# Editing a minibinder against a YwpF-like protein

The target is a YwpF-like protein from Kurthia sibirica.

Target sequence: MKTFKMLTLERFVDDRFISYPLVDGIIINQENSHHTWILEMYAEEQYAEDFKSFIGTDEVIEVRAIISYPDNEPAAFRVVVKEMKVLNGQVSILFKGTLKTQRRQYAELLLEKLVVDGYSGEDLVKQFRSDMMTRPRIKP

Starting binder sequence: MDFDKITEEELKEAAKAYDKNDLDIFKDLSDREIFYDILLIRIYKKTKSYKKALREFKKLIKKQ

Predicted structure:
Amino acid sequence: MKTFKMLTLERFVDDRFISYPLVDGIIINQENSHHTWILEMYAEEQYAEDFKSFIGTDEVIEVRAIISYPDNEPAAFRVVVKEMKVLNGQVSILFKGTLKTQRRQYAELLLEKLVVDGYSGEDLVKQFRSDMMTRPRIKP
Amino acid sequence: MDFDKITEEELKEAAKAYDKNDLDIFKDLSDREIFYDILLIRIYKKTKSYKKALREFKKLIKKQ
């Protein structure tokens, strides 16, 4: 289990991200067989309204967060809203879900792997095109 | 945590582990248990008092 500071949280709605200013936040990689993550958002109470209707549902939402350092790329997650409690004018909201590997990020990792494996030229292009369709697991 | 039996020293150690992002204390806990531990730690850090933190926490979890 690995734990990180969550610096920002944004939610994907109607083709844009809505930003939620955080008082504090934490991300937990449970490192289990289901690859689950727990995110906790601690923010001003007014932001609870955007998440109340999801409590007790299995509705999946997309969020992204900057983890540990401000200059890291945002990480995207597919999560459900698990718990919420209002605490002295602020709200704690718990999310559970999985890390979303974006198509661009996968493509960059795949290209690097294929170059390391010795593919070049036309062979690189053919293998890359094939692998982008089948999305094989990338091993180090 | 067992909130009826947690000691002051255990809560202090949990708050220290939280500040260091060393949260093995969440291992094998349910989502609700993790959430309640986070809430108790936040209240403790704000009140700086074991007794006040437990009192406020227990009031909080009785509400819907």
């Amino acid at each position: 289990m690995k734990t990180f500071k969550m610096l920002t949280l944004e939610r994907f709605v109607d083709d844009r991200f809505i930003s939620y200013p955080l008082v504090d936040g934490i991300i937990i990689n449970q490192e289990n067989s289901h690859h689950t993550w727990i995110l906790e958002m601690y923010a001003e109470e007014q932001y609870a309204e955007d998440f109340k209707s999801f409590i007790g549902t299995d509705e999946v939402i997309e969020v992204r967060a900057i983890i540990s350092y401000p200059d890291n790329e945002p990480a995207a997650f597919r999560v459900v809203v698990k718990e919420m409690k209002v605490l002295n004018g602020q709200v704690s909201i718990l999310f559970k879900g999985t890390l979303k590997t974006q198509r661009r990020q996968y493509a960059e990792l795949l290209l690097e792997k294929l170059v390391v494996d010795g593919y070049s030229g036309e062979d690189l292009v053919k293998q890359f095109r094939s692998d982008m369709m089948t999305r094989p697991r990338i091993k180090p | 945590m067992d909130f009826d039996k947690i000691t002051e020293e255990e809560l202090k150690e949990a708050a220290k582990a939280y500040d260091k992002n060393d949260l093995d204390i969440f291992k094998d806990l349910s989502d609700r248990e993790i959430f309640y531990d986070i809430l108790l730690i936040r209240i403790y850090k704000k009140t700086k008092s074991y007794k006040k933190a437990l009192r406020e926490f227990k009031k909080l979890i009785k509400k819907q």

All structures and binding outcomes here are computed predictions, not measurements.

## Helix 2 and the loop before it

Design 1 makes the edit R32→K in helix 2 of the starting binder, and is flagged for a predicted gain in affinity. Arginine and lysine both form a salt bridge with target E83, so the local contacts do not explain the gain. Farther away, binder N21 comes to rest against target F4. This design becomes the baseline.

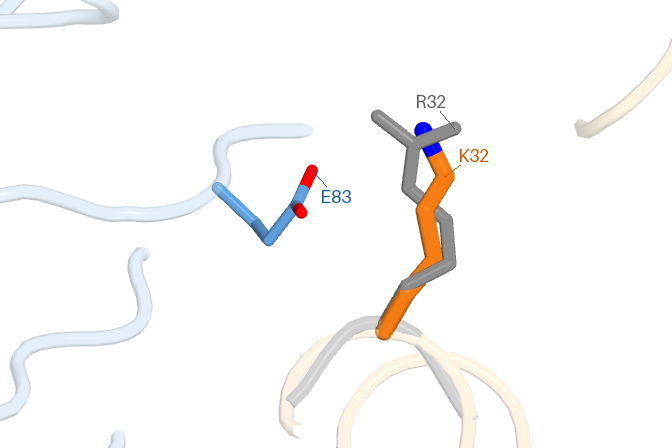
R32→K beside target E83, with the old side chain in gray, the new one in orange and target residues in blue. These views use one predicted model apiece and draw its polar contacts as dashes; the text goes by what most predictions agree on, which may be fewer bonds.

Design 2 carries N21→L, in the loop between helices 1 and 2, and is predicted to bind the target more readily. Asparagine lies against target F4 alone, whereas leucine spans target T3, F4 and K5. Binder I38 also picks up target I26. A nonpolar side chain probably covers this stretch of strand better than a polar amide does. L21 joins the baseline.

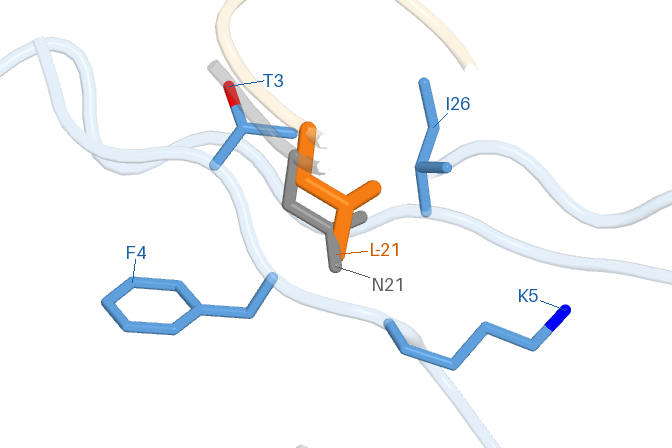
N21→L with target T3, F4, K5 and I26.

Design 3 pairs I38→H with R42→K in helix 2, a combination predicted to be highly detrimental to binding. In the baseline, binder I38 sits against target I26 and E40, while binder R42 lies along target D24 and Y42 and forms salt bridges with target D24 and E40. The variant cannot be placed reliably on the target, so its contacts are unknown. Histidine is more polar than isoleucine, and lysine lacks the broad guanidinium group that helps arginine span carboxylates. Either edit could be responsible, and neither is kept.

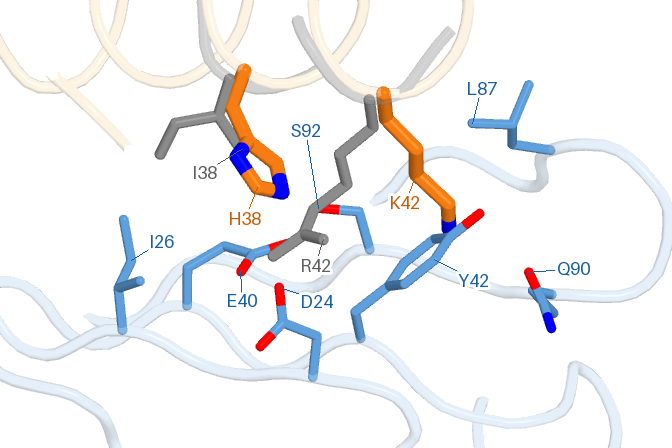
R42→K and I38→H, laid onto the baseline pose, with target residues including D24, I26, E40 and Y42.

Design 4 combines I34→H and R42→S, also in helix 2, and predicted binding is severely impaired. Binder I34 only grazes target I28, Q30 and I38 in the baseline, and the variant again has no trustworthy placement. Serine is too short to reach the acidic pair as arginine does, and it has no charge. That makes R42→S the likelier cause, though the edits are not tested apart. The baseline stands.

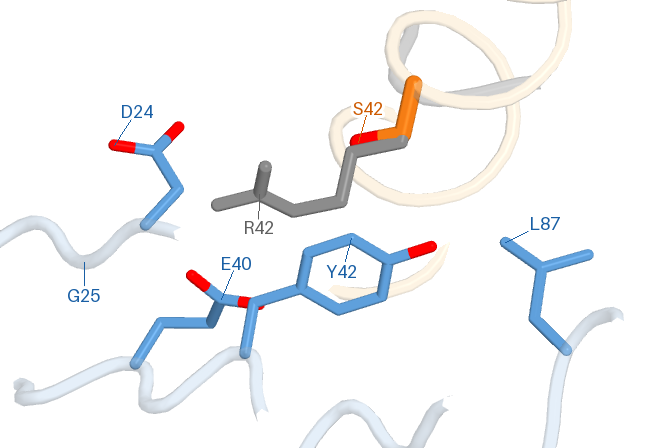
R42→S, superimposed on the baseline pose, with target D24, G25, E40, Y42 and L87.

Design 5 joins the loop edit L23→Y to the reversal K32→R, and the prediction flags a loss of affinity. Leucine rests on target T3, while tyrosine lies against target K2 instead. Arginine makes a salt bridge with target E83, which lysine hardly reaches in this baseline, and binder I38 loses target I26. The larger ring may fit poorly at T3, but the paired edits leave the cause open. Both are dropped.

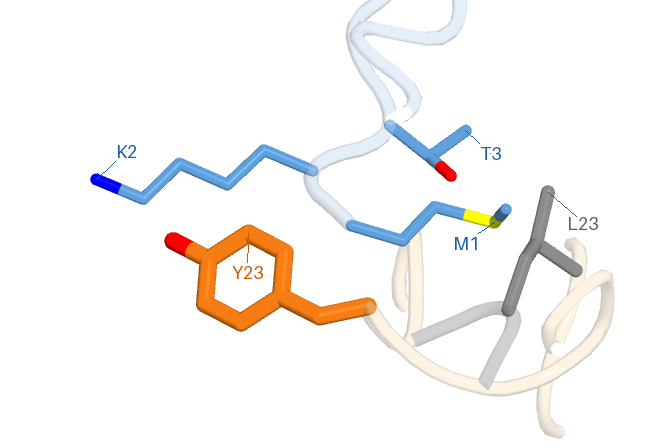
L23→Y with target M1, K2 and T3, the old binder laid onto the new pose.

## Nonpolar side chains facing the target's strands

Design 6 carries F35→W in helix 2 and is expected to bind about as before. Both rings lie across target E83, M84, K85, S92 and L94, and tryptophan adds a hydrogen bond to S92. Binder D31 gains contact with target I38, and binder K32 regains its salt bridge to target E83. Meanwhile, packing is lost between binder F26 and target I28, binder I38 and target E40, and binder R42 and target D24. The gains and losses may cancel. F35 stays.

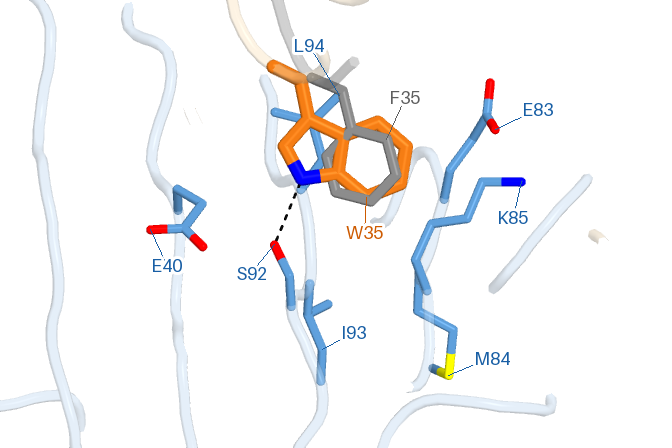
F35→W with target residues including E83, M84, K85, S92 and L94.

Design 7 applies F26→I to the binder's loop, an edit predicted to be neutral for binding. Isoleucine touches target M1 and I28 just as phenylalanine does, suggesting that the ring is dispensable. Binder L39 gains target L87, and binder K46 forms hydrogen bonds to target Q90 and the backbone of target L87. These additions bring no clear benefit, and the edit is not kept.

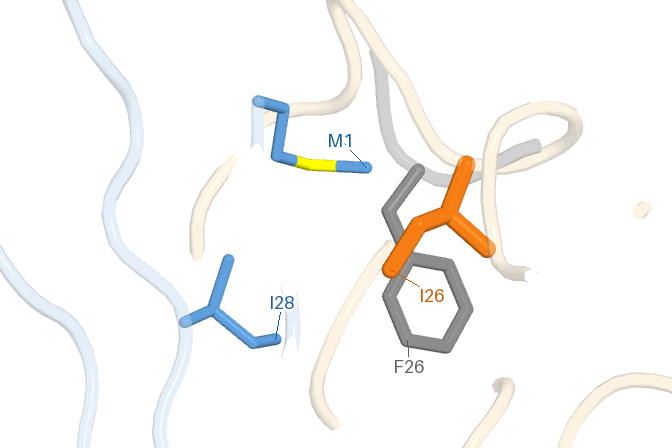
F26→I with target M1 and I28.

Under design 8's edit, I38→N in helix 2, modelled binding is greatly impaired. Asparagine trades isoleucine's packing against target I26 and E40 for a hydrogen bond to E40. The binder shifts on the target, and binder Y18 loses its hydrogen bond to target D24. A polar contact appears to be a poor substitute for nonpolar bulk that helps seat the helix. The baseline keeps I38.

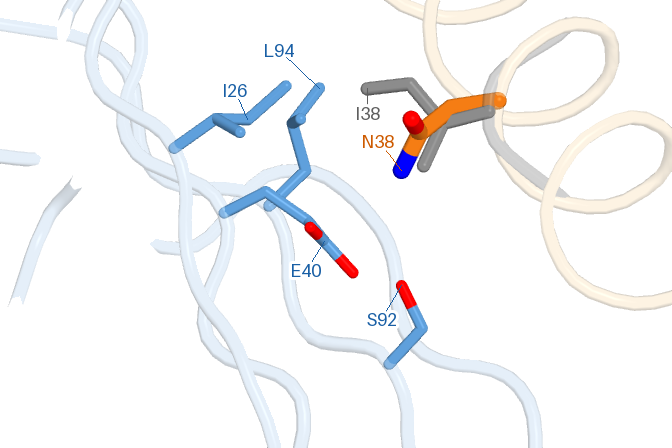
I38→N with target I26, E40, S92 and L94.

Design 9 makes the loop edit L23→F and is flagged for a predicted drop in affinity. Leucine sits against target T3, but phenylalanine only brushes it. Both aromatic replacements tried here weaken that contact, which suggests that leucine's smaller, branched shape fits better. L23 stays.

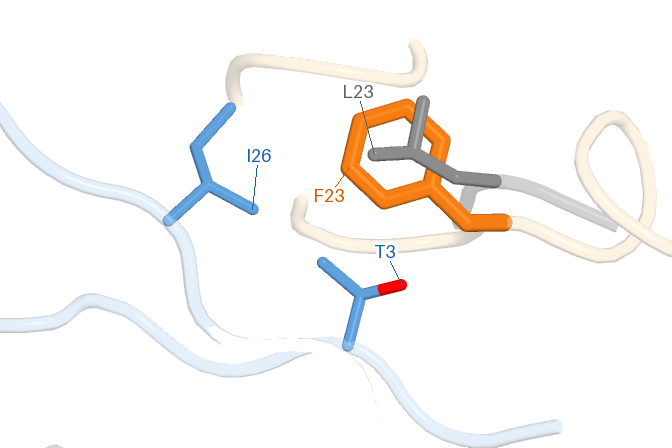
L23→F with target T3 and I26.

Design 10 carries F26→L in the loop, and the binder is now computed to bind more readily. Leucine keeps target M1 and gives up target I28. Along helix 2, binder L39 gains target L87, and binder K46 hydrogen-bonds to target Q90 and the backbone of target N88. Similar contacts accompany the neutral F26→I, so they do not explain why leucine does better. L26 enters the baseline.

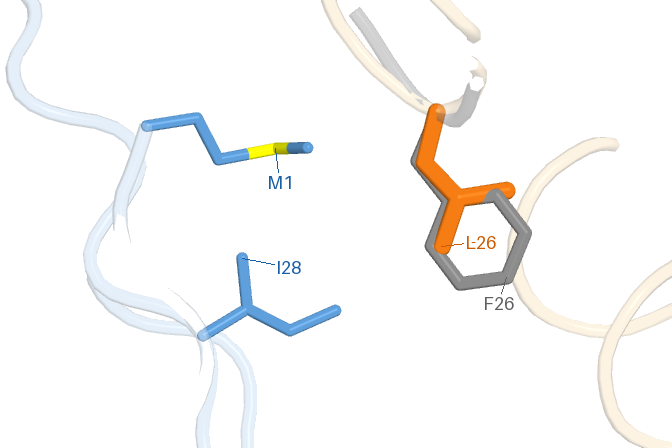
F26→L with target M1 and I28.

Design 11 applies F35→W to this new baseline, where it is predicted to be strongly detrimental to binding. Tryptophan again covers the same target residues as phenylalanine and hydrogen-bonds to target S92, and binder D31 again reaches target I38. Nothing in these contacts accounts for the large loss. The binder differs from design 6 only at position 26, so an edit tolerated in one background can be costly in a very similar one. F35 is retained.

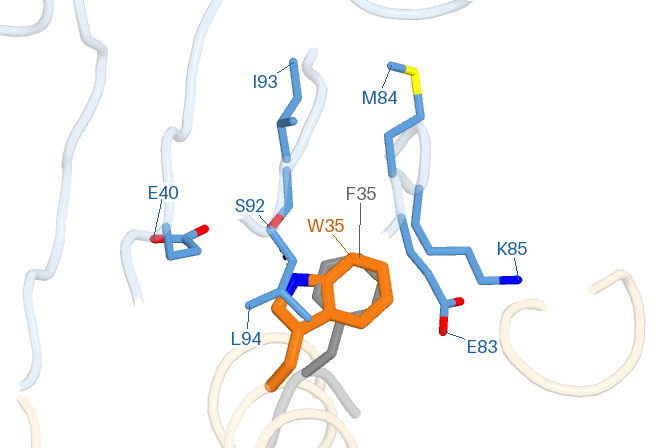
F35→W in the L26 binder, with target residues including E83, M84, K85, S92 and L94.

With design 12's L60→I, in helix 3, predicted binding is preserved. Either isomer rests against target K85 and L87. The hydrocarbon stem of that lysine and the nearby leucine seem to accept both branching patterns. The baseline keeps L60.

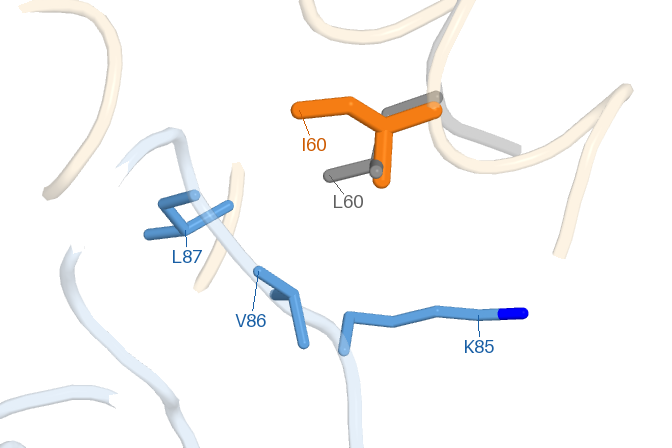
L60→I with target K85, V86 and L87.

## Helix 1 and the edges of the interface

Design 13 combines Y18→F in helix 1 with I25→F in the loop, and is flagged for a computed affinity gain. In this baseline, binder Y18 leans on target I26 without its earlier hydrogen bond to target D24. Phenylalanine keeps that packing and sheds the hydroxyl. Binder position 25 makes no lasting target contact before or after, and binder L26 loses target M1. Removing an unpaired hydroxyl could help, as could a better-packed loop, but neither edit is isolated. Both are carried forward.

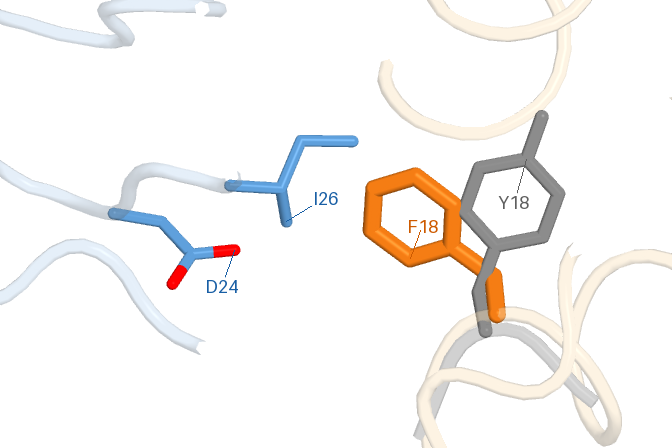
Y18→F with target D24 and I26.

Design 14 carries D22→N in the loop and E56→Q in helix 3, and is predicted to bind much as the baseline does. Each edit turns an acid into a neutral amide. Neither position holds a contact with the target in either form, which probably explains why the lost charge matters little. Neither edit is kept.

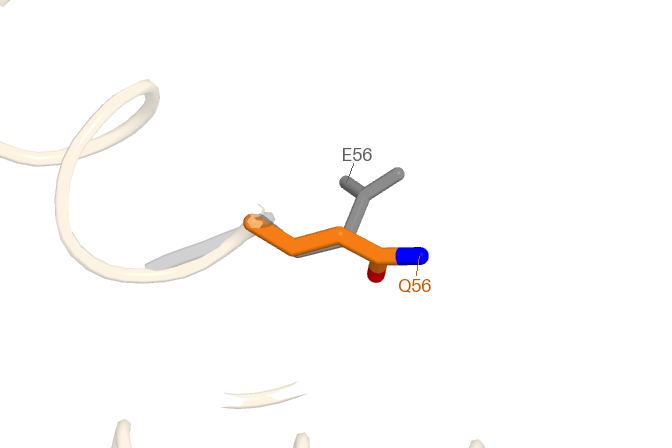
E56→Q, with no target residue near enough to be drawn.

Design 15 applies D24→N and D28→G to the binder's loop, and the pair is predicted to be neutral for binding. Binder residue 24 only skims target M1 as acid or amide, and binder residue 28 has no consistent partner on the target. Binder L26 recovers its contact with target M1, without evident benefit. The baseline is unchanged.

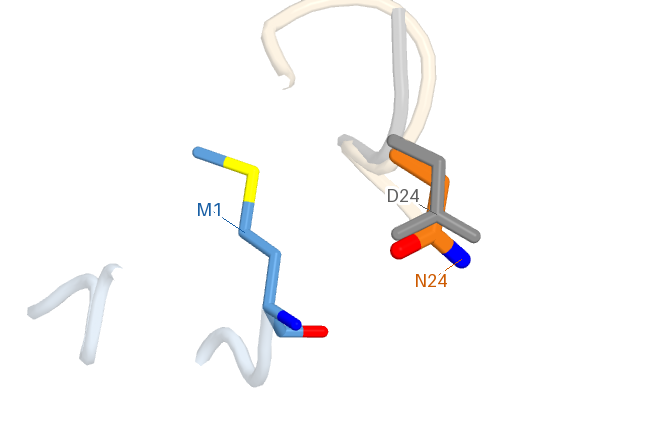
D24→N with target M1.

## Helix 2 over the strand around target E83

Under design 16's F35→G, computed binding is severely impaired. The phenyl ring covers target E83, M84, K85, S92 and L94, whereas glycine retains only a faint contact with L94. Binder L60 also loses target K85. Removing the ring probably leaves a gap in the interface, and glycine may destabilize the helix as well. F35 stays.

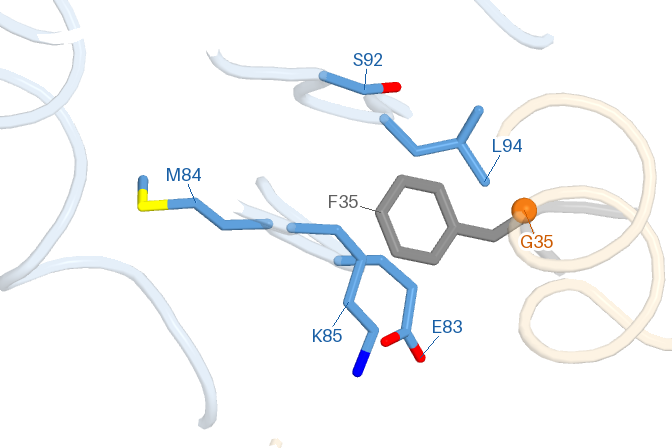
F35→G with target E83, M84, K85, S92 and L94.

Design 17 makes the reversal K32→R alone, and the prediction shows little change in affinity. Lysine scarcely reaches target E83, while arginine lies against it and forms a salt bridge. The ion pair may add little because water competes for both charges. The advantage of lysine in design 1 does not recur here, and the result points toward L23→Y as the liability in design 5, although that background differs. K32 remains.

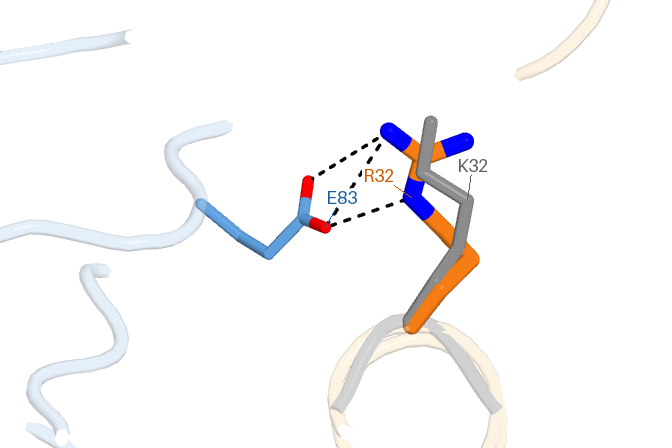
K32→R with target E83.

## The whole interface

The best design overall is design 13, which carries Y18→F, N21→L, I25→F, F26→L and R32→K. It is predicted to bind far better than the starting binder, and its interface is modelled with confidence.

Final binder sequence: MDFDKITEEELKEAAKAFDKLDLDFLKDLSDKEIFYDILLIRIYKKTKSYKKALREFKKLIKKQ

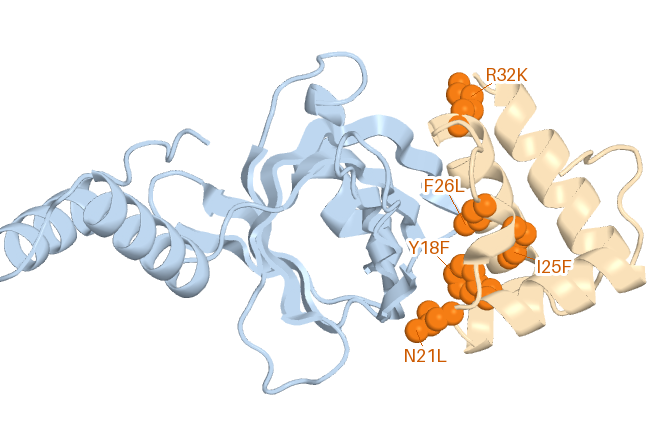
The final complex, with the target in pale blue, the binder in pale orange and side chains that differ from the start as orange spheres.

The predictions favor a binder that lays helix 2 across the target's strands, with nonpolar side chains flanked by charged ones. Binder position 35 does best with phenylalanine over target E83, M84, K85, S92 and L94. Position 38 favors the nonpolar isoleucine against target I26 and E40. Arginine at binder position 42 bridges target D24 and E40 and appears important, though it is replaced only alongside other edits.

Around these, binder D31 pairs with target K82 and K96, binder L39, I43 and L60 gather on target L87, and binder K46 hydrogen-bonds to target Q90 and the backbone of target L87 and N88. Of this group only position 60 is varied, and it accepts leucine or isoleucine.

In the binder's loop, the predictions favor leucine at position 21 over target T3, F4 and K5, at position 23 against target T3, and at position 26. Phenylalanines at binder positions 18 and 25 are favored as a pair, with F18 resting on target I26.

The predictions argue against aromatic rings at binder position 23, glycine or tryptophan at 35, polar side chains at 38 and giving up arginine at 42. An added hydrogen bond or salt bridge does not by itself improve predicted binding in these designs, and is a poor trade for well-fitted nonpolar packing.